Scientist: The target is Immunity protein 51 from Cytophagales: MENIFPFKVYAIPEHLRVENALFGITANVESDPALEGYFYLFEKYGFGGGGLSWEEHITTILEEEAPVLLDQIQGFSTPATLLFYADSEDAVRRFMQLIVPIFADLGKLNKYFSQTDPSDFFE

The starting binder is a nanobody: DVQLVESGGGLVQPGGSLRLSCVASGFTIRRFPVGWVRQAPGKGLEWVSDILPLDMKEYADSVKGRFAISRDNAKNTLYLQMNRLKPEDTAVYYCARHSPFRFRRRGQGGLIAGQGTQVTVSS

Predicted complex (target, then binder):
Amino acid sequence: MENIFPFKVYAIPEHLRVENALFGITANVESDPALEGYFYLFEKYGFGGGGLSWEEHITTILEEEAPVLLDQIQGFSTPATLLFYADSEDAVRRFMQLIVPIFADLGKLNKYFSQTDPSDFFE
Amino acid sequence: DVQLVESGGGLVQPGGSLRLSCVASGFTIRRFPVGWVRQAPGKGLEWVSDILPLDMKEYADSVKGRFAISRDNAKNTLYLQMNRLKPEDTAVYYCARHSPFRFRRRGQGGLIAGQGTQVTVSS
């Protein structure tokens, strides 16, 4: 599996696996210097911008665009780190196809946020 | 049932140390991000620290260099070593695991926590 900005992907070591999860999809939202601009954008719309805030927005997009994918992906993000567990390579590929076009470009993410109702979000 | 039980709180003078413990049941602690949050009197919840699978450790800026998170996988137990304690560290400390994102839509905040243990730093 291949990293696609802003996300990194890793195979979960066998002794750390839960249920059917095989891959982790992650972004170090507090520690990665390449992601610093994202905090300012999230703050502009009143969002927290931490890992839980990223997870809330991403799961909202997936609920709208590919709800079946949410049966294959579970969120375990922390305030500092976005983390999803995915059950297959196909789940990772579908995640990337749907989310990267929105999140890899701050201009596109800004457009997406401008079309949301901030009161629908808690993180 | 997932349960987290904190212990080790108490009254300590400024500059002192405490070690908090959290015994987990119903899940294997090394397979999930787990950590600590705290609530000072009259304040909201403040994130303190997490340890992720693969042993990545994360700390809030206010505690870096003073607190150390660890776990004992054989005992399914999480620890927080707190050194050089200050009066502003006074809070109820909760051991916590983030819940799957599907439960956040019910206003649950994506967090499973215990009942907490009181830490008081006072002369």
């Amino acid at each position: 599996m291949e990293n696609i900005f802003p996300f990194k992907v890793y195979a979960i070591p066998e002794h750390l696996r839960v249920e059917n999860a095989l891959f982790g999809i992650t972004a170090n939202v507090e520690s990665d210097p390449a992601l610093e601009g994202y905090f300012y954008l999230f703050e502009k719309y009143g969002f927290g911008g931490g890992g839980l805030s990223w997870e809330e927005h991403i799961t909202t997009i997936l609920e709208e665009e590919a709800p079946v994918l949410l049966d294959q992906i579970q969120g375990f993000s922390t305030p500092a780190t976005l983390l999803f567990y995915a059950d297959s390579e196909d789940a990772v590929r579908r995640f990337m196809q749907l989310i990267v076009p929105i999140f890899a470009d701050l201009g596109k993410l800004n457009k997406y946020f401008s079309q949301t109702d901030p009161s629908d979000f808690f993180e | 049932d997932v349960q987290l039980v904190e212990s080790g709180g108490g009254l300590v003078q400024p500059g002192g140390s405490l070690r908090l413990s959290c015994v987990a049941s119903g899940f294997t602690i090394r397979r999930f991000p787990v950590g600590w949050v705290r609530q000072a009197p009259g304040k909201g919840l403040e994130w303190v620290s997490d340890i992720l699978p693969l042993d990545m450790k994360e700390y809030a800026d206010s505690v870096k260099g003073r607190f150390a998170i660890s776990r004992d996988n054989a005992k399914n137990t999480l620890y927080l070593q707190m050194n050089r304690l200050k009066p502003e560290d006074t809070a109820v400390y909760y051991c916590a695991r983030h819940s799957p994102f599907r439960f956040r839509r019910r206003g649950q905040g994506g967090l499973i926590a215990g009942q907490g243990t009181q830490v008081t730093v006072s002369s």

Where do they meet?

Colleague: Everything said here about structures and binding comes from computation, not measurement. Numbering runs sequentially along each chain, with no antibody scheme. The binder's CDR1 loop lies against a hydrophobic patch that includes target Leu16, Val18 and Phe76. CDR2 and framework Trp47 meet the target loop from Thr78 to Thr81, while CDR3 reaches an acidic helical surface bearing target Glu55 and Glu63.

Scientist: The first round changes binder Arg31 to Val, Phe32 to Ile and Ser99 to Gln. What happens?

Colleague: Predicted affinity is much higher, and this becomes the current lead. In CDR1, Val31 gives up arginine's hydrogen bonds to the backbone of target His15 and Arg17, but still rests on Leu16 and Val18 and keeps its backbone bond to Tyr85. Binder Ile32 retains target Phe76 and leaves Val18, while Gln99 in CDR3 has no lasting partner. Elsewhere, binder Arg102 gains a bond to the target Leu70 backbone. Compact hydrophobic side chains may fit the patch better, though no single replacement can take the credit.

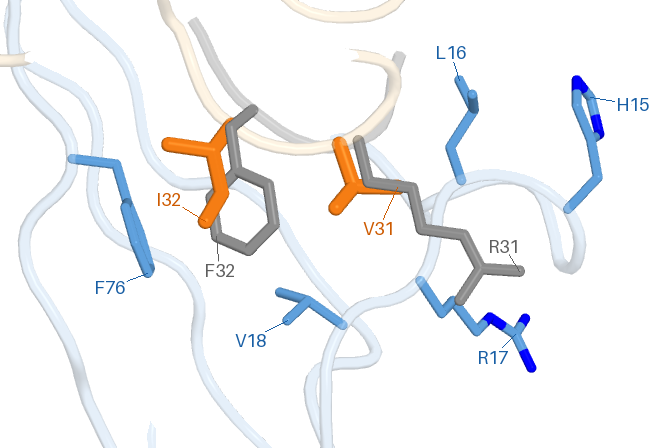
Arg31 to Val and Phe32 to Ile near target Leu16, Val18 and Phe76, with old side chains gray, new ones orange and target residues blue. In every panel, a dashed line is a polar contact in that particular model; the text follows the consensus of the predictions, so the two can differ.

Scientist: What about Pro53 to Tyr, Glu58 to Tyr and Pro100 to Gly on that lead?

Colleague: The predicted effect is strongly negative. In CDR2, Glu58 hydrogen-bonds to target Thr78 and Thr81, whereas Tyr58 bonds to target Asn28. Binder Tyr53 adds packing against target Tyr10, Pro13 and Leu16, and position 100 in CDR3 stays marginal. The binder shifts, and its Pro33 and Leu52 both lose target Thr78. The added packing apparently cannot offset a disturbed threonine loop.

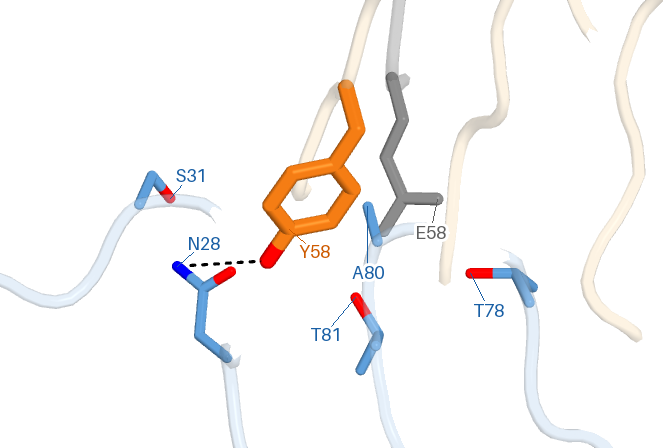
Glu58 to Tyr beside target Asn28, Thr78 and Thr81.

Scientist: How do Phe101 to Leu and Arg102 to Tyr fare in CDR3?

Colleague: They are predicted to be helpful, and both join the current lead. Leu101 keeps phenylalanine's contacts with target Glu56 and Thr59 but loses the packing and backbone bond with Glu55. Tyr102 drops the bond to target Leu70 and finds no stable substitute. These losses do not explain the improvement.

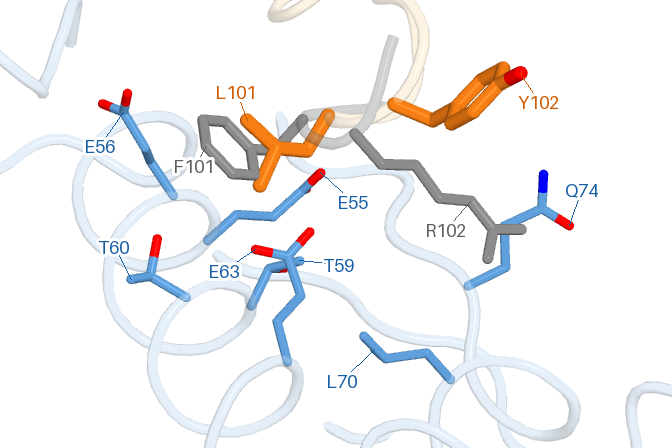
Phe101 to Leu and Arg102 to Tyr near target Glu55, Glu56, Thr59 and Leu70.

Scientist: And Asp50 to Ser with His98 to Ala?

Colleague: That pair is expected to hurt, so the lead stands. Ser50 in CDR2 touches target Thr78 as aspartate does. His98 in CDR3 sits against target Leu52, Thr78 and Pro79, while alanine only grazes Leu52 and Ser77. Binder Leu101 also loses target Glu56. The space left by the missing ring is a plausible cause.

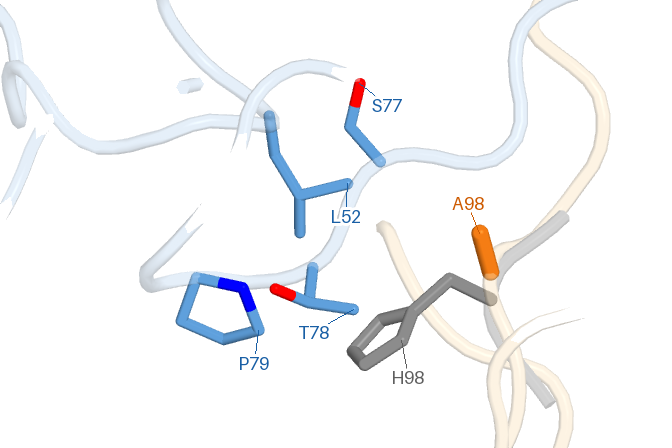
His98 to Ala among target Leu52, Ser77, Thr78 and Pro79.

Scientist: What comes of Ile32 to Lys and Glu58 to His?

Colleague: Predicted affinity is far lower than the lead's. Lys32 still reaches target Phe76, but brings a charge to a hydrophobic spot. His58 stays against target Ala80 without either threonine hydrogen bond, and binder Leu52 loses target Thr78. Either replacement could be costly.

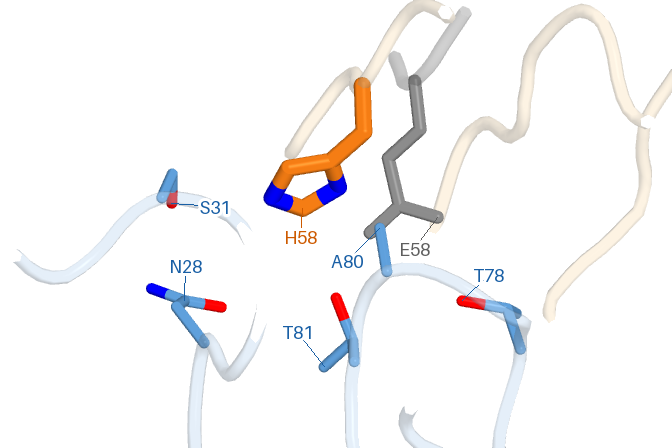
Glu58 to His beside target Thr78, Ala80 and Thr81.

Scientist: Suppose the replacements are Val31 to His, Glu58 to Arg and Leu101 to Arg.

Colleague: Together they are predicted to be very damaging. The variant cannot be placed reliably, so its contacts are unknown. In the lead, Val31 lies on target Leu16 and Val18, Glu58 bonds to the threonines, and Leu101 lies on target Glu56 and Thr59. The chemistry changes in all three regions at once.

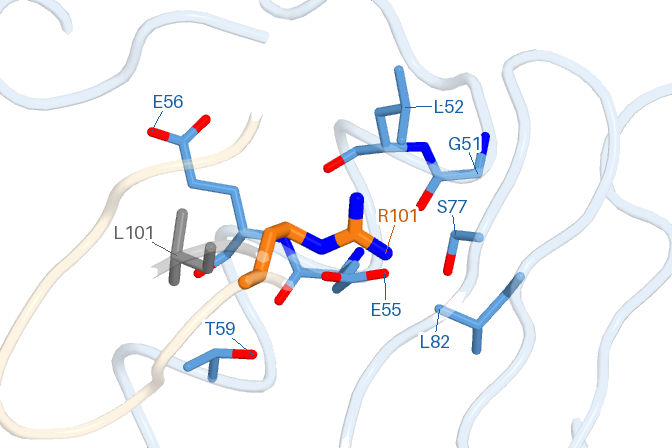
Leu101 to Arg near target Glu55, Glu56 and Thr59, with the variant overlaid on the lead's pose.

Scientist: What about Pro33 to Thr, Glu58 to Arg and Arg105 to Pro?

Colleague: The predicted effect is again strongly negative, with no trustworthy bound arrangement. In the lead, Pro33 of CDR1 nestles against target Phe76, Thr78 and Leu83, and Arg105 of CDR3 hydrogen-bonds to target Thr60 and forms a salt bridge with Glu63. Proline's side chain can do neither of arginine's jobs, which may account for part of the loss.

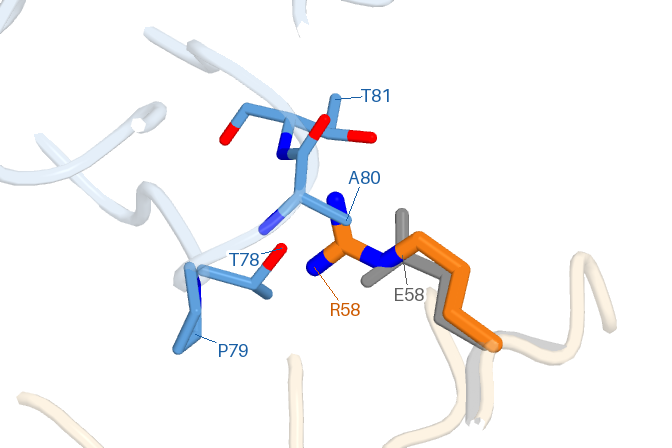
Glu58 to Arg near target Thr78 through Thr81, with the variant overlaid on the lead's pose.

Scientist: Within CDR2, how do Leu52 to Glu, Met56 to Thr and Glu58 to Thr compare?

Colleague: Predicted affinity is lower. Binder Glu52 gains a hydrogen bond to target Thr81 but lacks leucine's contact with Thr78. Thr58 keeps only target Ala80, and Thr56 loses methionine's faint contacts. Moving the carboxylate to position 52 does not seem to substitute for having it at 58.

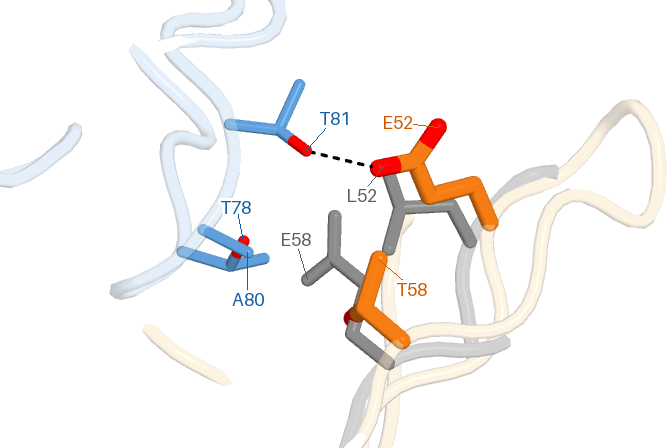
Glu58 to Thr and Leu52 to Glu beside target Thr78, Ala80 and Thr81.

Scientist: And Met56 to His with Arg105 to Gly?

Colleague: This round is predicted to be harmful. Binder position 56 hardly meets the target either way, but glycine removes the links to target Thr60 and Glu63. Binder Arg104 also loses its salt bridges to target Glu55 and Glu123, and Leu101 leaves target Thr59. Arg105 may therefore help hold the surrounding CDR3 in place.

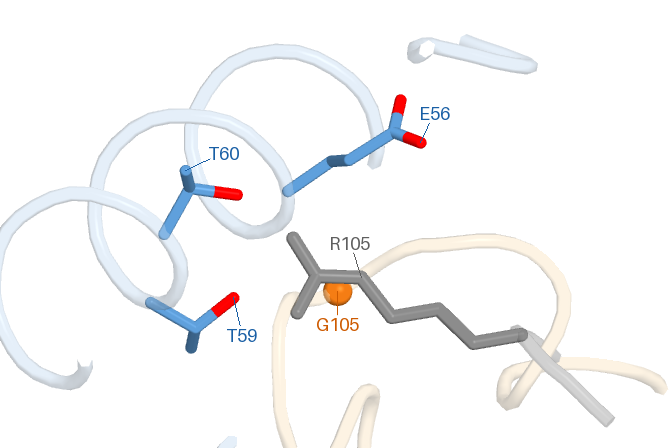
Arg105 to Gly near target Glu56, Thr59 and Thr60, with the old binder overlaid on the new pose.

Scientist: What do Leu54 to Phe, Glu58 to Arg and His98 to Trp do?

Colleague: Their predicted effect is negative. Phe54 in CDR2 keeps target Pro13 and Leu16 and adds Tyr10 and Ile12. Trp98 has the same partners as histidine. Arg58 bonds to target Asn28 and Thr81 but not Thr78, which binder Leu52 also loses, although binder Asp50 gains a bond to it. So arginine can be accommodated in this combination, but broader contact need not mean a better fit.

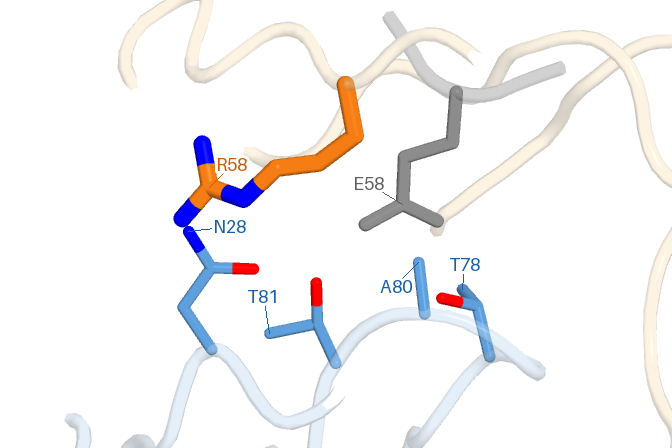
Glu58 to Arg beside target Asn28, Thr78, Ala80 and Thr81.

Scientist: What about Val31 to His and Glu58 to Arg as a pair?

Colleague: They are expected to hurt badly. No dependable pose emerges to show what becomes of valine's hydrophobic packing or glutamate's hydrogen bonds. Binder Leu101 is intact this time, so its replacement is not needed for a large predicted loss.

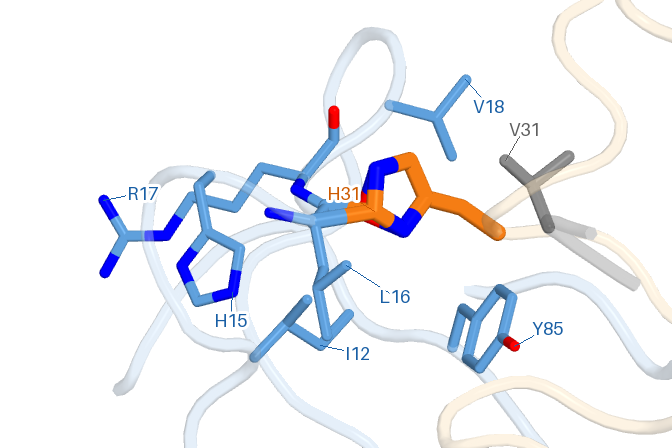
Val31 to His near target Leu16, Val18 and Tyr85.

Scientist: How does the binder respond to Leu52 to Phe and His98 to Ala?

Colleague: Its predicted affinity is lower. Phe52 keeps both target threonines and adds Leu83, but Ala98 again gives up histidine's packing. Binder Glu58 loses target Thr78 and Ala80 while gaining a bond to target Ser31, and binder Pro33 leaves target Phe76. Both rounds with Ala98 suggest that this position needs some bulk.

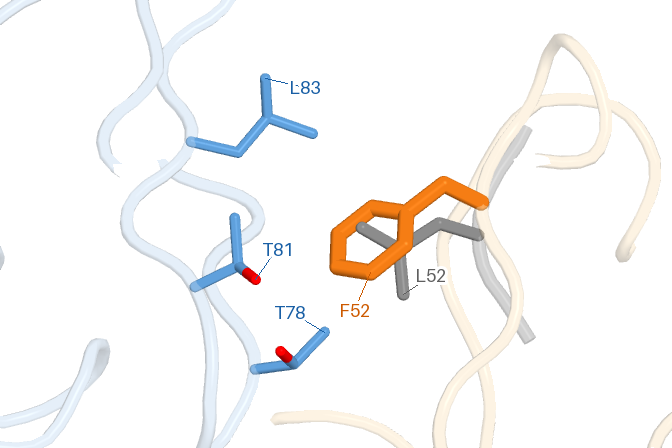
Binder Leu52 to Phe beside target Thr78, Thr81 and Leu83.

Scientist: What follows from Met56 to Tyr, Pro100 to Thr and Arg104 to Leu?

Colleague: The set is predicted to be highly damaging. Tyr56 and Thr100, at positions with little or no prior contact, bond to target Ser31 and Glu55 respectively. Leu104, however, cannot form arginine's salt bridges with target Glu55 and Glu123. The binder moves, its Leu101 loses its packing, and its Arg105 loses target Thr60. The new bonds probably cannot replace the charge pairing.

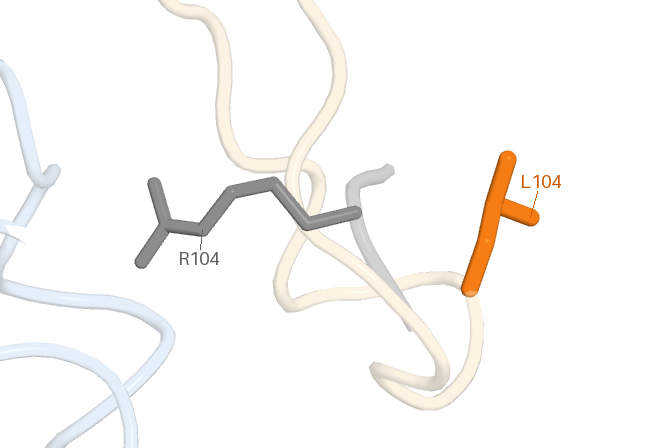
Arg104 to Leu, with the old binder overlaid on the new pose and no target residue close enough to draw.

Scientist: And Pro33 to Gln with Pro100 to Asn?

Colleague: Predicted affinity is much lower, and the binder's placement is uncertain. In the lead, Pro100 has no persistent contact, whereas Pro33 fits against target Phe76, Thr78 and Leu83. That makes the longer, polar Gln33 the likelier cause, although either proline could be shaping its loop.

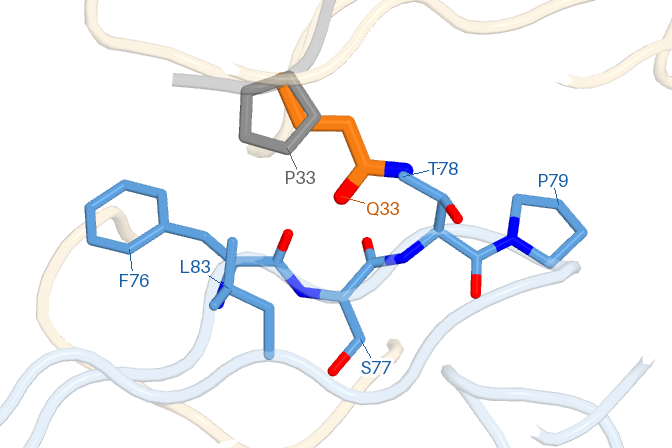
Pro33 to Gln near target Phe76, Thr78 and Leu83, with the variant overlaid on the lead's pose.

Scientist: What about Leu54 to Val, Glu58 to Asn and Arg104 to Lys?

Colleague: These are predicted to be very harmful, despite looking fairly conservative. Val54 loses leucine's packing against target Pro13 and Leu16. Asn58 bonds to target Thr81 but not Thr78, and Lys104 keeps the charge without either salt bridge. Each side chain is shorter, which suggests that reach and geometry matter alongside chemical class.

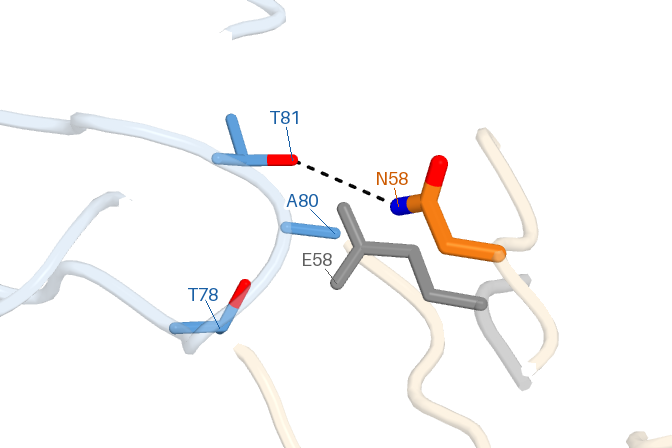
Glu58 to Asn beside target Thr78, Ala80 and Thr81.

Scientist: Which design comes out best?

Colleague: The lead from the third round, carrying Arg31 to Val, Phe32 to Ile, Ser99 to Gln, Phe101 to Leu and Arg102 to Tyr. Its predicted affinity is much higher than the starting design's, and its interface is modelled with confidence. Its sequence is: DVQLVESGGGLVQPGGSLRLSCVASGFTIRVIPVGWVRQAPGKGLEWVSDILPLDMKEYADSVKGRFAISRDNAKNTLYLQMNRLKPEDTAVYYCARHQPLYFRRRGQGGLIAGQGTQVTVSS

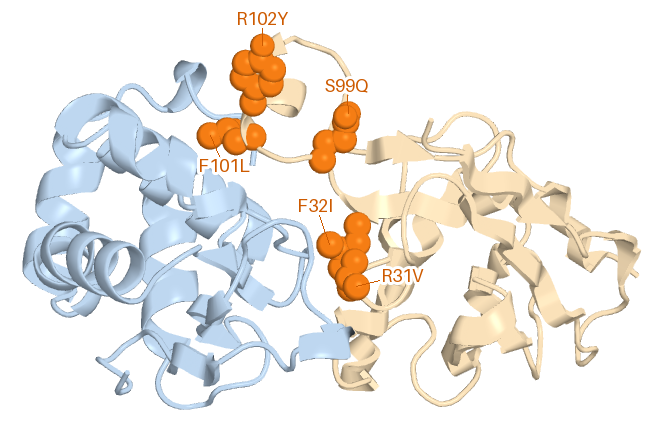
The whole final complex, with the target pale blue, the binder pale orange and side chains that differ from the start as orange spheres.

Scientist: So what does this target want from a binder?

Colleague: The replacements always come in groups, so preferences at single positions are inferences. On the hydrophobic patch, the predictions favor compact nonpolar side chains at binder Val31, Ile32 and Pro33, with Leu54 reaching target Pro13 and Leu16. At the threonine loop, they favor binder Glu58 bonding to both target Thr78 and Thr81, supported by packing from binder Trp47, Asp50, Leu52 and His98. Every round that replaces Glu58 has lower predicted affinity. On the acidic surface, they favor binder Leu101 for packing, Arg104 paired with target Glu55 and Glu123, and Arg105 paired with target Glu63.

They disfavor polar or charged replacements at binder positions 31 to 33, alanine at 98, removing either of those CDR3 arginines, and trading these interactions for extra contacts elsewhere.